# Reading an antibody interface on a STAS domain protein

Begin with an arginine. It lies on a helix of the target, beside a histidine, with leucine, valine and phenylalanine side chains close by. A binder here meets positive charge and greasy surface together, and must find chemistry for both.

The target is a STAS domain-containing protein from Geobacter; STAS domains are best known from bacterial regulators and sulfate transporters. The binder is an antibody Fv, a heavy and a light variable domain. Residues are counted straight along each chain, not by an antibody numbering scheme.

Nothing here comes from the bench: a structure prediction model supplies the structures, and its view of the interface, not an assay, settles every outcome.

Target sequence: MPEHADTTARIALSGNWSICCVTDRLSELTTHLGSLLAGREADASTSREICVRDVESIDASGCQLLAVFLRHLRRHGFAPTIVNQPEHVRSSMAMLGFDAELEGTGV

Starting antibody: VH: EVQLVESGGGLVQPGGSLRLSCAASGFTSSTFEMHWVRQAPGKGLEWVAYILGNGVLISYADSVKGRFTISADTSKNTAYLQMNSLRAEDTAVYYCAREDLTGLLGWGFAYWGQGTLVTVSS VL: DIQMTQSPSSLSASVGDRVTITCRASQSIFFYTAWYQQKPGKAPKLLIYSASSLQSGVPSRFSGSGSGTDFTLTISSLQPEDFATYYCQQDDSLRRTFGQGTKVEIK

Computed backbone of the complex, before any changes:
Amino acid sequence: MPEHADTTARIALSGNWSICCVTDRLSELTTHLGSLLAGREADASTSREICVRDVESIDASGCQLLAVFLRHLRRHGFAPTIVNQPEHVRSSMAMLGFDAELEGTGV
Amino acid sequence: EVQLVESGGGLVQPGGSLRLSCAASGFTSSTFEMHWVRQAPGKGLEWVAYILGNGVLISYADSVKGRFTISADTSKNTAYLQMNSLRAEDTAVYYCAREDLTGLLGWGFAYWGQGTLVTVSS
Amino acid sequence: DIQMTQSPSSLSASVGDRVTITCRASQSIFFYTAWYQQKPGKAPKLLIYSASSLQSGVPSRFSGSGSGTDFTLTISSLQPEDFATYYCQQDDSLRRTFGQGTKVEIK
């Protein structure tokens, strides 16, 4: 069975993504990035699912932080995709002008 | 204390080769990555190459692709630039540079070495 | 590659003057721009990242603005130590590109 399964390629984000809590979220994202970079192997899949199902709340600071994280992943050759978006996440990102970042392209 | 130190520059004839080193110290990140940026005398800055880890991701400027090879020994926190088939237009001060990866909002080259001069001349 | 067109190529100013340097990207790079100062014989020094964020240890007379394609570095009151060459840089893609530089000289 010589296939690469992508089941470990999902990153789950959760909790409060408002200004009050972005420092903790930044620390968590930094840990995720470090793990991805340290575990990266040549010829491994670059697809990464970013699951936001359990994001409780999000404001402009949280949207910016998420957008920066996605951009950083793309700069390092990953192909991130946001999955399982609650309506409040989708509407906040769109209202604040980050909907292009949710689709994985800035063009 | 964060430091980047380049070495290996010198005078070389066209068609020759040189190997540059960039030793990094004082960084707390477990992730190794490095950029090379060069500056021809009296000219602007030109990005040259990038490496992640021991070569998991590598990128080159078009002007050096096929002639330069970036590599790293992450156990020594050192990146290398092997420069082959050198041309007069490769004459420059070569810097290594690195972003501050402890903050996702800290983009840009926050850390630079002192530079090492490469002169390609007959 | 994303081209960064910087202007002017040089300017003369007096101590105390307000100095403005502009940079235009060949495509939208959102806020992914950095500005550097370089003095003769020295490595570049990061001043501004993410278009408007001041790097630690940089005097508050330096500021950056802009998004999309048009970016500006401003020195609110030029000091004797500010005579240097300034470069903008796009930081949107892994393959970074710099503006051609602006030399700021004493009048």
């Amino acid at each position: 069975m010589p296939e690469h399964a992508d089941t470990t390629a999902r990153i789950a984000l959760s909790g409060n993504w408002s200004i009050c809590c972005v420092t903790d979220r930044l620390s968590e994202l930094t840990t995720h990035l470090g793990s991805l970079l340290a575990g990266r192997e040549a010829d491994a899949s670059t697809s990464r699912e970013i699951c936001v199902r359990d994001v409780e709340s999000i404001d402009a600071s949280g949207c910016q932080l998420l957008a920066v994280f996605l951009r950083h992943l793309r700069r390092h050759g990953f192909a991130p995709t946001i999955v399982n978006q609650p309506e409040h996440v989708r509407s906040s990102m769109a209202m604040l002008g980050f909907d292009a970042e949710l689709e994985g392209t800035g063009v | 204390e964060v430091q980047l130190v380049e070495s290996g520059g010198g005078l070389v004839q066209p068609g020759g080769s040189l190997r540059l080193s960039c030793a990094a110290s004082g960084f707390t990140s477990s992730t190794f990555e490095m950029h090379w940026v060069r500056q021809a005398p009296g000219k602007g800055l030109e990005w040259v190459a990038y490496i992640l880890g021991n070569g998991v991701l590598i990128s080159y400027a078009d002007s050096v692709k096929g002639r330069f090879t970036i590599s790293a020994d992450t156990s020594k926190n050192t990146a290398y630039l092997q420069m082959n088939s050198l041309r007069a237009e490769d004459t420059a001060v070569y810097y290594c540079a690195r972003e501050d990866l402890t903050g996702l909002l800290g983009w840009g080259f926050a850390y630079w070495g002192q530079g090492t001069l490469v002169t390609v001349s007959s | 590659d994303i081209q960064m067109t910087q202007s002017p190529s040089s300017l003369s100013a007096s101590v105390g003057d307000r100095v403005t340097i502009t940079c235009r990207a060949s495509q939208s790079i959102f806020f992914y721009t950095a500005w550097y100062q370089q003095k003769p014989g020295k490595a570049p020094k990061l001043l501004i990242y993410s278009a408007s964020s001041l790097q630690s240890g940089v005097p508050s007379r330096f500021s950056g603005s802009g998004s999309g394609t048009d970016f500006t570095l401003t020195i609110s009151s030029l000091q004797p130590e500010d005579f240097a060459t300034y470069y903008c840089q796009q930081d949107d893609s892994l393959r970074r590109t710099f503006g051609q530089g602006t030399k700021v000289e004493i009048k």

The model finds no trustworthy placement for the starting antibody. Each round edits the parent, meaning the best design so far.

## Round 1: heavy Gly53 to Asn

Heavy Gly53 sits in the second heavy loop, CDR-H2. Glycine has no side chain to offer, and without a reliable pose its contacts in the parent cannot be read. The edit puts a small polar amide there.

Should this edit be made, recognition of the target will improve, the model predicts. The Asn53 side chain hydrogen-bonds to the backbone of the target's Leu37. A plausible reason is that the amide supplies a polar contact glycine cannot make. Asn53 joins the parent.

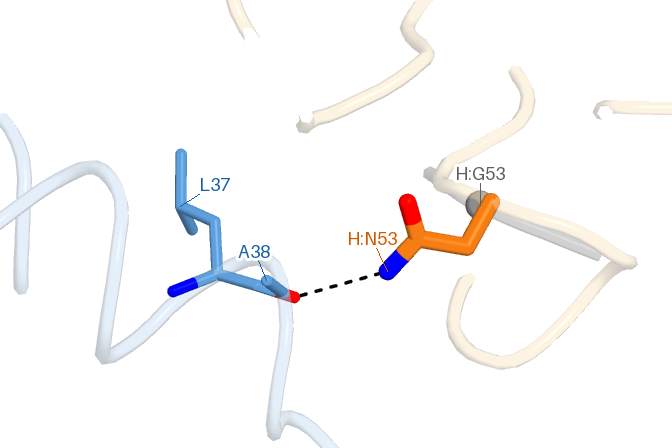
Heavy Gly53 to Asn, with the old residue in gray, the new side chain in orange and the target's Leu37 and Ala38 in blue. These views use one predicted model apiece and draw its polar contacts as dashes; the text goes by what most predictions agree on, which may be fewer bonds.

## Round 2: heavy Thr31 to Phe

Heavy Thr31, in CDR-H1, rests against the target's Leu37. The edit exchanges this small, partly polar residue for a large aromatic one.

By the model's reckoning, the Phe31 variant is a far stronger binder than the parent. Phe31 now covers the target's Gly34, Leu37 and Ala38, and the side chain of neighboring heavy Ser30 gains a hydrogen bond to the backbone of Gly34. The likely gain is broader hydrophobic contact. Phe31 is carried forward.

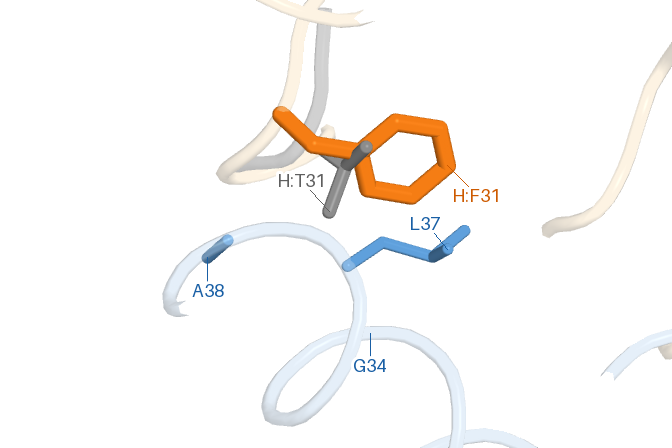
Heavy Thr31 to Phe, drawn with the target's Gly34, Leu37 and Ala38.

## Round 3: heavy Thr102 to Ser

Heavy Thr102 is in CDR-H3, where it only grazes the target's Thr30. Serine keeps the hydroxyl and drops a methyl group.

Predicted binding affinity following this edit turns out essentially unchanged. Ser102 grazes Thr30 just as before, although the Ser30 hydrogen bond to Gly34 disappears. Such a small change at a lightly used position may simply matter little. The parent stays as it was.

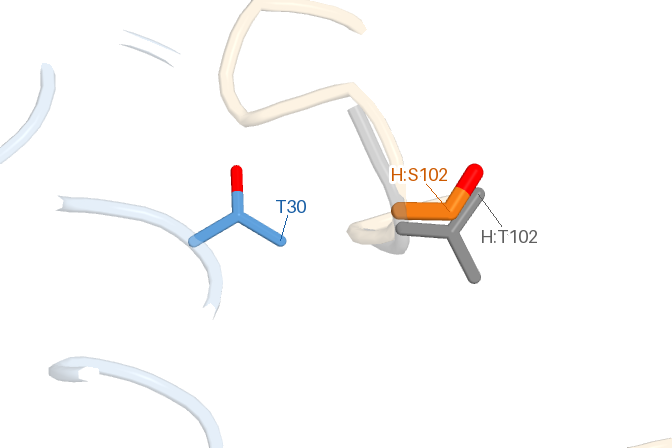
Heavy Thr102 to Ser, drawn with the target's Thr30.

## Round 4: heavy Leu52 to Phe, heavy Val56 to Ile, light Phe31 to Tyr, light Leu94 to Phe

Four edits arrive together. In CDR-H2, Leu52 packs against the target's Arg40, and Val56 against Arg40 and Glu41. In the light chain, Phe31 of CDR-L1 lies on Gln64 and Val68, while Leu94 of CDR-L3 lightly brushes Arg75.

Bearing these substitutions, the binder is predicted to bind the target far less strongly. The model no longer gives a dependable pose, so there are no new contacts to interpret. Three of the edits add bulk and one adds a hydroxyl; which does the damage cannot be told. The parent is kept.

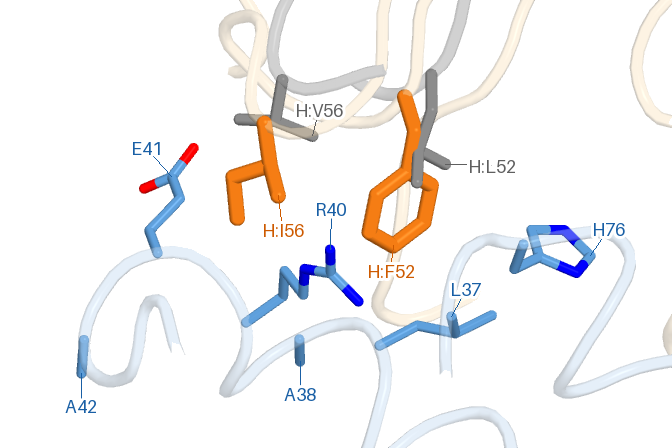
Heavy Val56 to Ile and Leu52 to Phe, drawn with the target's Leu37, Ala38, Arg40, Glu41, Ala42 and His76.

## Round 5: heavy Phe31 to Thr, heavy Gly103 to Ile, heavy Trp107 to Asp, light Tyr32 to Trp

The first edit restores the original threonine in place of Phe31, which packs on Gly34, Leu37 and Ala38. In CDR-H3, Gly103 touches Leu26 and Thr30 faintly, while Trp107 spreads over Val68, Arg71, His72 and Arg75 and hydrogen-bonds to His72. Light Tyr32, in CDR-L1, stacks against Arg71.

Per the model, this set probably impairs recognition of the target, and severely. No reliable pose remains. Losing two large aromatic contacts at once is a reasonable suspicion, but the round cannot divide the blame. The parent is unchanged.

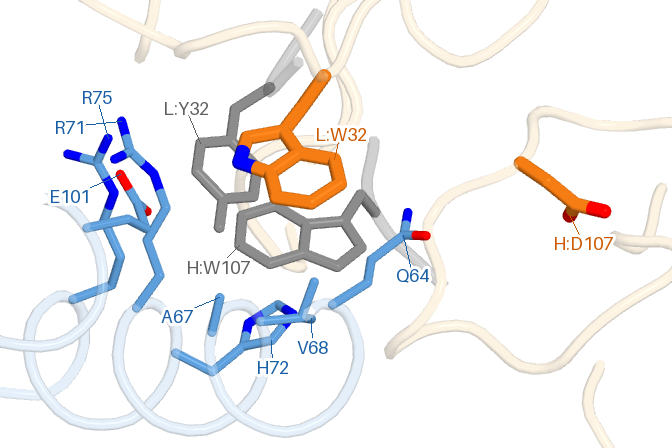
Light Tyr32 to Trp and heavy Trp107 to Asp, drawn with the target's Gln64, Ala67, Val68, Arg71, His72, Arg75 and Glu101.

## Round 6: heavy Thr102 to Val, heavy Leu104 to Val, light Tyr32 to Arg, light Ser93 to Gly

Heavy Leu104, in CDR-H3, reaches the target's Leu26, Leu29, Leu33, Phe69 and His72, and its backbone hydrogen-bonds to His72. Thr102 lightly meets Thr30, light Tyr32 packs on Arg71, and light Ser93 in CDR-L3 skims Arg75.

Applied to this binder, the combination is predicted to be strongly detrimental to binding the target. Again the pose cannot be trusted. Arg32 would bring positive charge toward Arg71, and Val104 is shorter than leucine; either could contribute. The parent carries on.

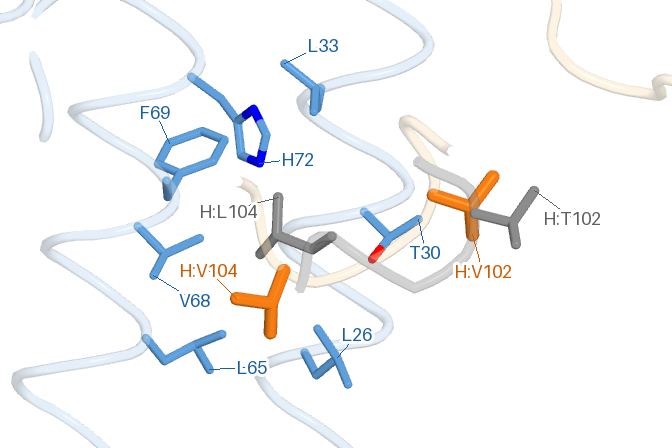
Heavy Leu104 to Val and Thr102 to Val, with the variant laid onto the earlier design's pose and the target's Leu26, Thr30, Leu33, Leu65, Val68, Phe69 and His72 drawn.

## Round 7: heavy Val56 to Ala, heavy Thr102 to Ser, heavy Gly103 to Asn, light Tyr32 to Leu

Val56 packs on Arg40 and Glu41, Thr102 brushes Thr30, Gly103 brushes Leu26 and Thr30, and light Tyr32 lies on Arg71. The edits trim one side chain, repeat the serine of round 3, add an amide, and replace an aromatic ring with an aliphatic chain.

Should these edits be made together, recognition of the target will improve, by the model's prediction. All four positions keep their old target partners. Elsewhere, heavy Leu52 gains packing on Leu37, the Leu104 backbone now hydrogen-bonds to Thr30, and light Phe30 packs on Ala67; the Ser30 hydrogen bond to Gly34 is lost. The extra hydrophobic contact may help, but no single edit can claim it. All four enter the parent.

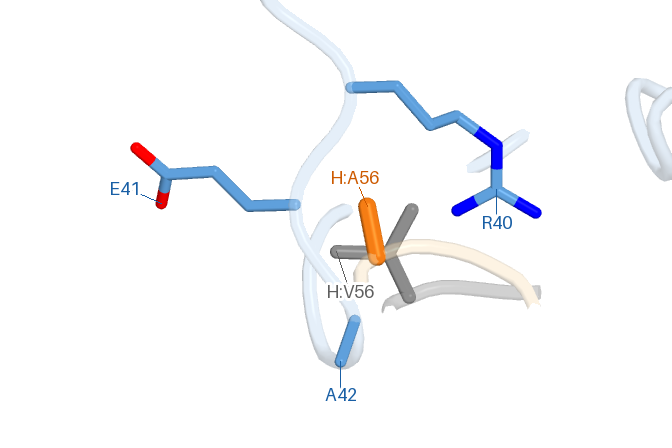
Heavy Val56 to Ala, drawn with the target's Arg40, Glu41 and Ala42.

## Round 8: heavy Leu52 to Ser

Heavy Leu52 now packs on both Leu37 and Arg40. Serine is shorter and polar.

By the model's reckoning, the Ser52 variant is a far weaker binder than the parent. Ser52 lies lightly near Arg75, His76 and Gly77 instead, and Phe31, Ala56 and Leu104 each lose a contact. Heavy Leu57 gains Gly77. Probably serine cannot replace leucine's hydrophobic contact. Leu52 stays.

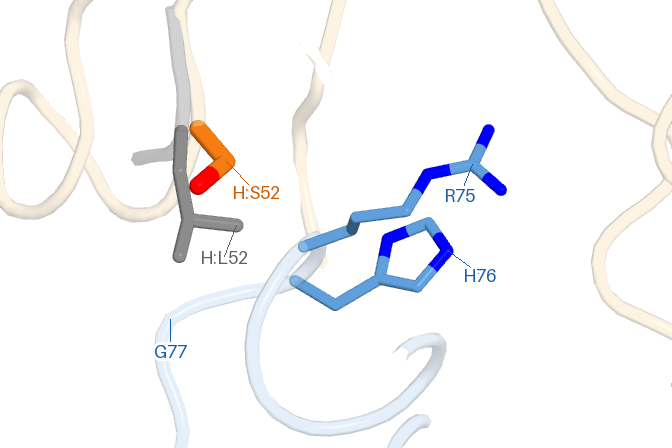
Heavy Leu52 to Ser, with the old binder laid onto the new pose and the target's Arg75, His76 and Gly77 drawn.

## Round 9: heavy Asn103 to His, heavy Leu105 to Pro, heavy Trp107 to His, light Leu94 to Asp

Three edits fall in CDR-H3: Asn103 brushes Leu26 and Thr30, Leu105 packs on Leu26, and Trp107 covers Val68, Arg71, His72 and Arg75. Light Leu94 skims Arg75.

Predicted binding affinity following these edits turns out much lower. The antibody shifts on the target. His107 keeps only His72, by packing and a hydrogen bond; Pro105 touches Leu26 and Val68; His103 grazes Thr30, Leu33 and His72; Asp94 finds no lasting partner. Phe31 loses all its packing, while Ser29 and Ser30 pick up hydrogen bonds around Arg40, Glu41 and Ala42. These polar gains seem not to offset the lost hydrophobic contact. The parent remains.

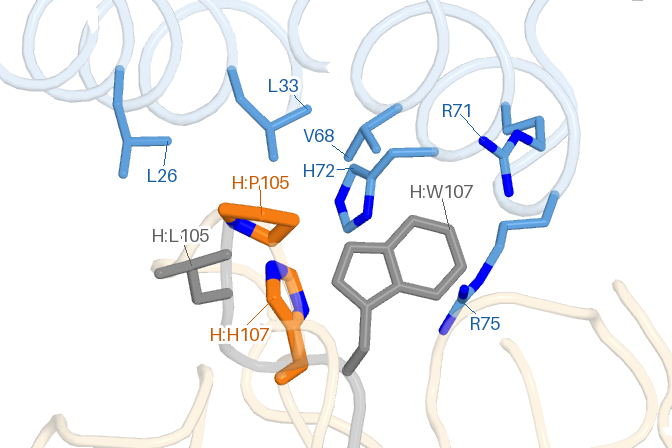
Heavy Trp107 to His and Leu105 to Pro, drawn with the target's Leu26, Leu33, Val68, Arg71, His72 and Arg75.

## Round 10: heavy Leu52 to Asp

Leu52, packed on Leu37 and Arg40, is tested again, this time with a negative charge near that arginine.

Bearing the Asp52 substitution, the binder is predicted to bind the target far less strongly. Asp52 does form a salt bridge with Arg40, and heavy Leu57 packs there too, but the contact with Leu37 goes and Leu104 loses Leu33. The charge pair apparently fails to repay the lost hydrophobic packing. Leu52 stays again.

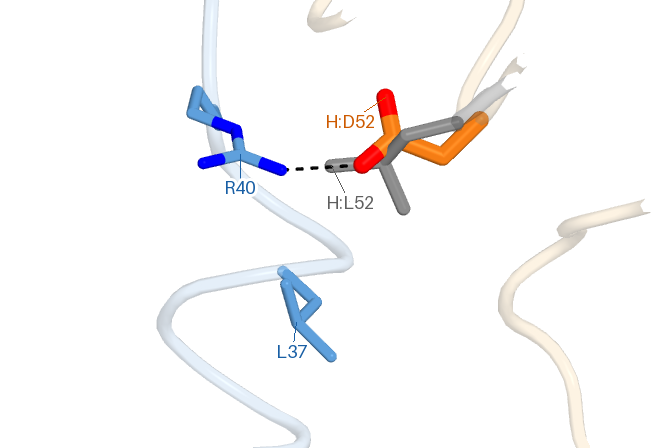
Heavy Leu52 to Asp, drawn with the target's Leu37 and Arg40.

## Round 11: light Arg96 to Trp

Light Arg96, in CDR-L3, sits near the target's Arg75, positive beside positive. Tryptophan removes that clash of charge.

Per the model, this edit probably impairs recognition of the target. Trp96 packs on Arg75, and light Asp91 gains a salt bridge with it, while heavy Trp107 lets go of Val68. Most of these changes look favorable, so the contacts do not really explain the loss. Arg96 is retained.

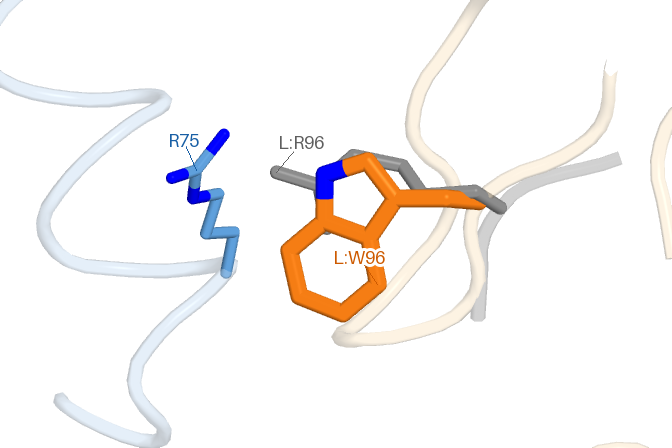
Light Arg96 to Trp, drawn with the target's Arg75.

## Round 12: heavy Leu104 to Ala, light Asp91 to Asn, light Asp92 to Glu, light Leu94 to Asn

Leu104 fills a wide patch, Leu26, Leu29, Leu33, Val68, Phe69 and His72, with its backbone bonded to Thr30. In CDR-L3, the Asp91 backbone hydrogen-bonds to Arg75, Asp92 forms a salt bridge with Arg71, and Leu94 skims Arg75.

Applied to this binder, the set is predicted to be severely detrimental to binding the target. No pose can be relied on. Alanine's loss of hydrophobic bulk is one candidate cause among four edits. The parent stands.

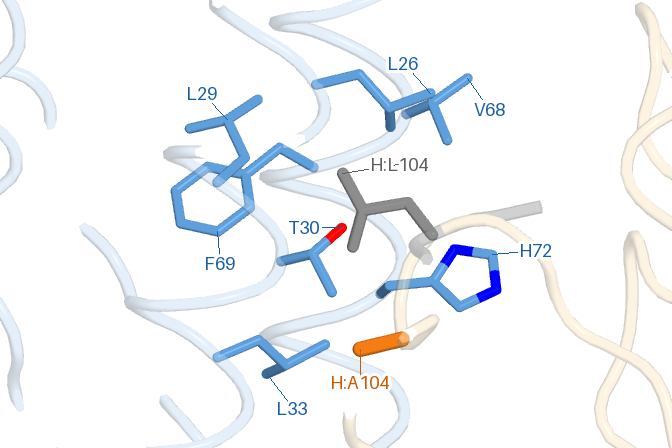
Heavy Leu104 to Ala, drawn with the target's Leu26, Leu29, Thr30, Leu33, Val68, Phe69 and His72.

## Round 13: heavy Ser102 to Arg, heavy Leu104 to Phe, light Phe30 to Asp, light Ser93 to Ala

Leu104 holds the same broad patch. Light Phe30 packs on Ala67, Val68, Arg71 and Glu101, whereas heavy Ser102 and light Ser93 only graze Thr30 and Arg75.

Should these edits be made, recognition of the target will deteriorate, the model predicts. Phe104 reaches just Leu26 and Leu65. Asp30 gains a salt bridge with Arg71, as light Asp91 does with Arg75; Arg102 and Ala93 still only graze their partners. Lost hydrophobic coverage may outweigh the new charge pairs. Nothing is carried forward.

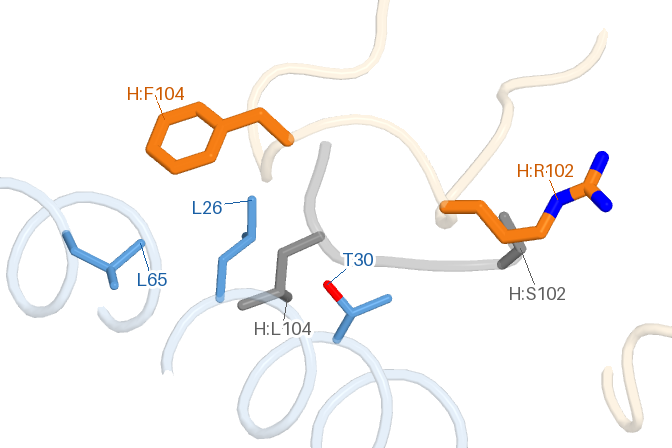
Heavy Leu104 to Phe and Ser102 to Arg, with the old binder laid onto the new pose and the target's Leu26, Thr30 and Leu65 drawn.

## Round 14: heavy Ala56 to Leu

Heavy Ala56 packs on Arg40 and Glu41. Leucine offers more hydrophobic surface at the same spot.

By the model's reckoning, the Leu56 variant is a far weaker binder than the parent. Leu56 touches the same two residues, so the contacts leave the drop unexplained; crowding by the larger side chain is only a possibility. Ala56 stays.

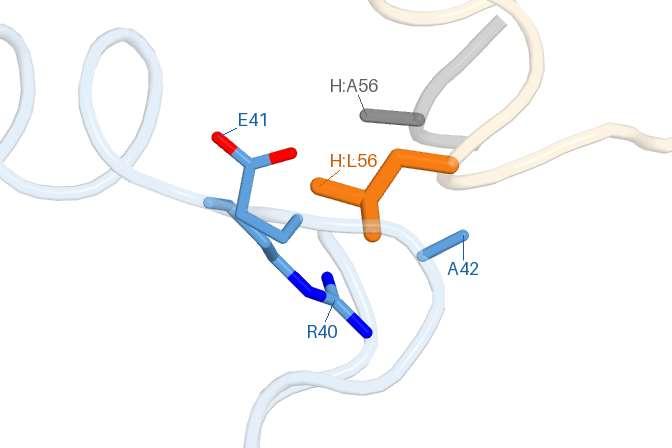
Heavy Ala56 to Leu, drawn with the target's Arg40, Glu41 and Ala42.

## Round 15: light Asp92 to Gln

Light Asp92 forms a salt bridge with the target's Arg71. Glutamine is neutral but still polar.

Predicted binding affinity following this edit turns out about the same. Gln92 hydrogen-bonds to Arg71, which may be enough to stand in for the charge pair. The parent keeps Asp92.

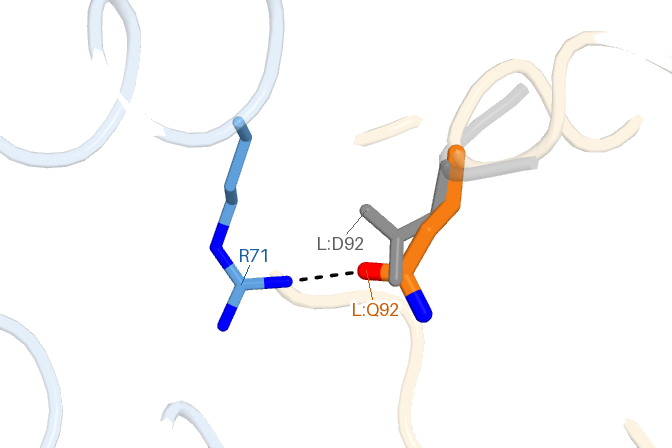
Light Asp92 to Gln, drawn with the target's Arg71.

## Round 16: heavy Asn53 to Met, heavy Ala56 to Tyr, heavy Leu57 to Arg, light Asp91 to Tyr

Asn53 hydrogen-bonds to the Leu37 backbone, Ala56 packs on Arg40 and Glu41, and Leu57 packs on His76. The light Asp91 backbone bonds to Arg75.

Bearing these substitutions, the binder is predicted to bind the target far less strongly. Met53 has no lasting contact, Tyr56 and Arg57 make only faint ones, and Tyr91 keeps the backbone bond. Phe31, Leu52 and Leu104 each lose a partner. Methionine cannot replace the amide's hydrogen bond, a likely part of the loss, though the edits are not separated. The parent survives.

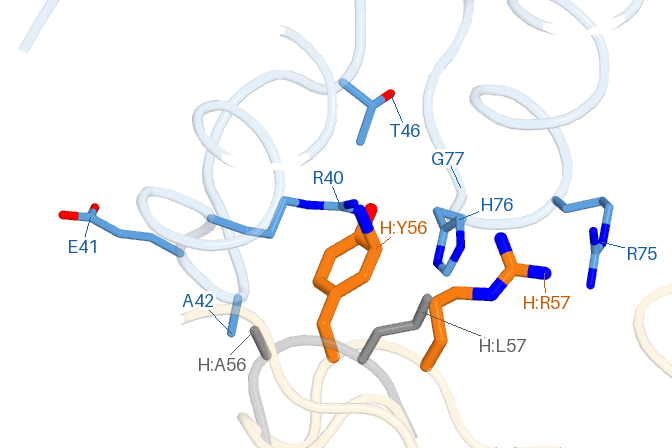
Heavy Ala56 to Tyr and Leu57 to Arg, drawn with the target's Arg40, Glu41, Ala42, Thr46, Arg75, His76 and Gly77.

## The design that remains

The best design is the one formed in round 7. It carries heavy Phe31, Asn53, Ala56, Ser102 and Asn103, with light Leu32. It is predicted to bind far better than the starting antibody, and the model has moderate confidence in its interface.

Final antibody: VH: EVQLVESGGGLVQPGGSLRLSCAASGFTSSFFEMHWVRQAPGKGLEWVAYILNNGALISYADSVKGRFTISADTSKNTAYLQMNSLRAEDTAVYYCAREDLSNLLGWGFAYWGQGTLVTVSS VL: DIQMTQSPSSLSASVGDRVTITCRASQSIFFLTAWYQQKPGKAPKLLIYSASSLQSGVPSRFSGSGSGTDFTLTISSLQPEDFATYYCQQDDSLRRTFGQGTKVEIK

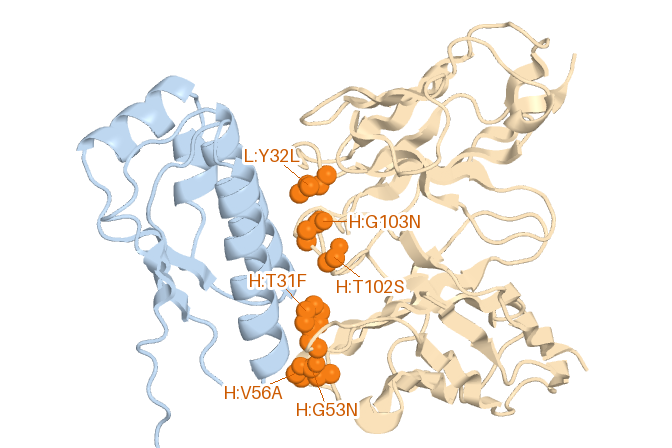
The whole final complex, target in pale blue and binder in pale orange, with side chains that differ from the start shown as orange spheres.

## What this target wants from a binder

The predictions favor hydrophobic side chains over the target's leucine-rich surface. Heavy Phe31 is supported by a direct test against threonine, and heavy Leu52 by two: serine and aspartate both fail there, even though aspartate pairs with Arg40. Heavy Leu104 and Trp107 make the broadest CDR-H3 contacts. Every replacement tried at either lowers predicted binding, but always in company, so their importance is likely, not isolated.

Polar groups help where they have a partner. Asn53 is favored over glycine at the Leu37 backbone, and light position 92 accepts aspartate or glutamine facing Arg71. At heavy 56, small alanine is favored over leucine, for reasons the contacts do not show. Heavy 102 tolerates threonine or serine.

What to avoid, then, is trading hydrophobic contact for a lone charge pair, or adding bulk at heavy 56. Nor should an apparent charge clash be fixed on sight: light Arg96 sits near Arg75, yet tryptophan is predicted to do worse.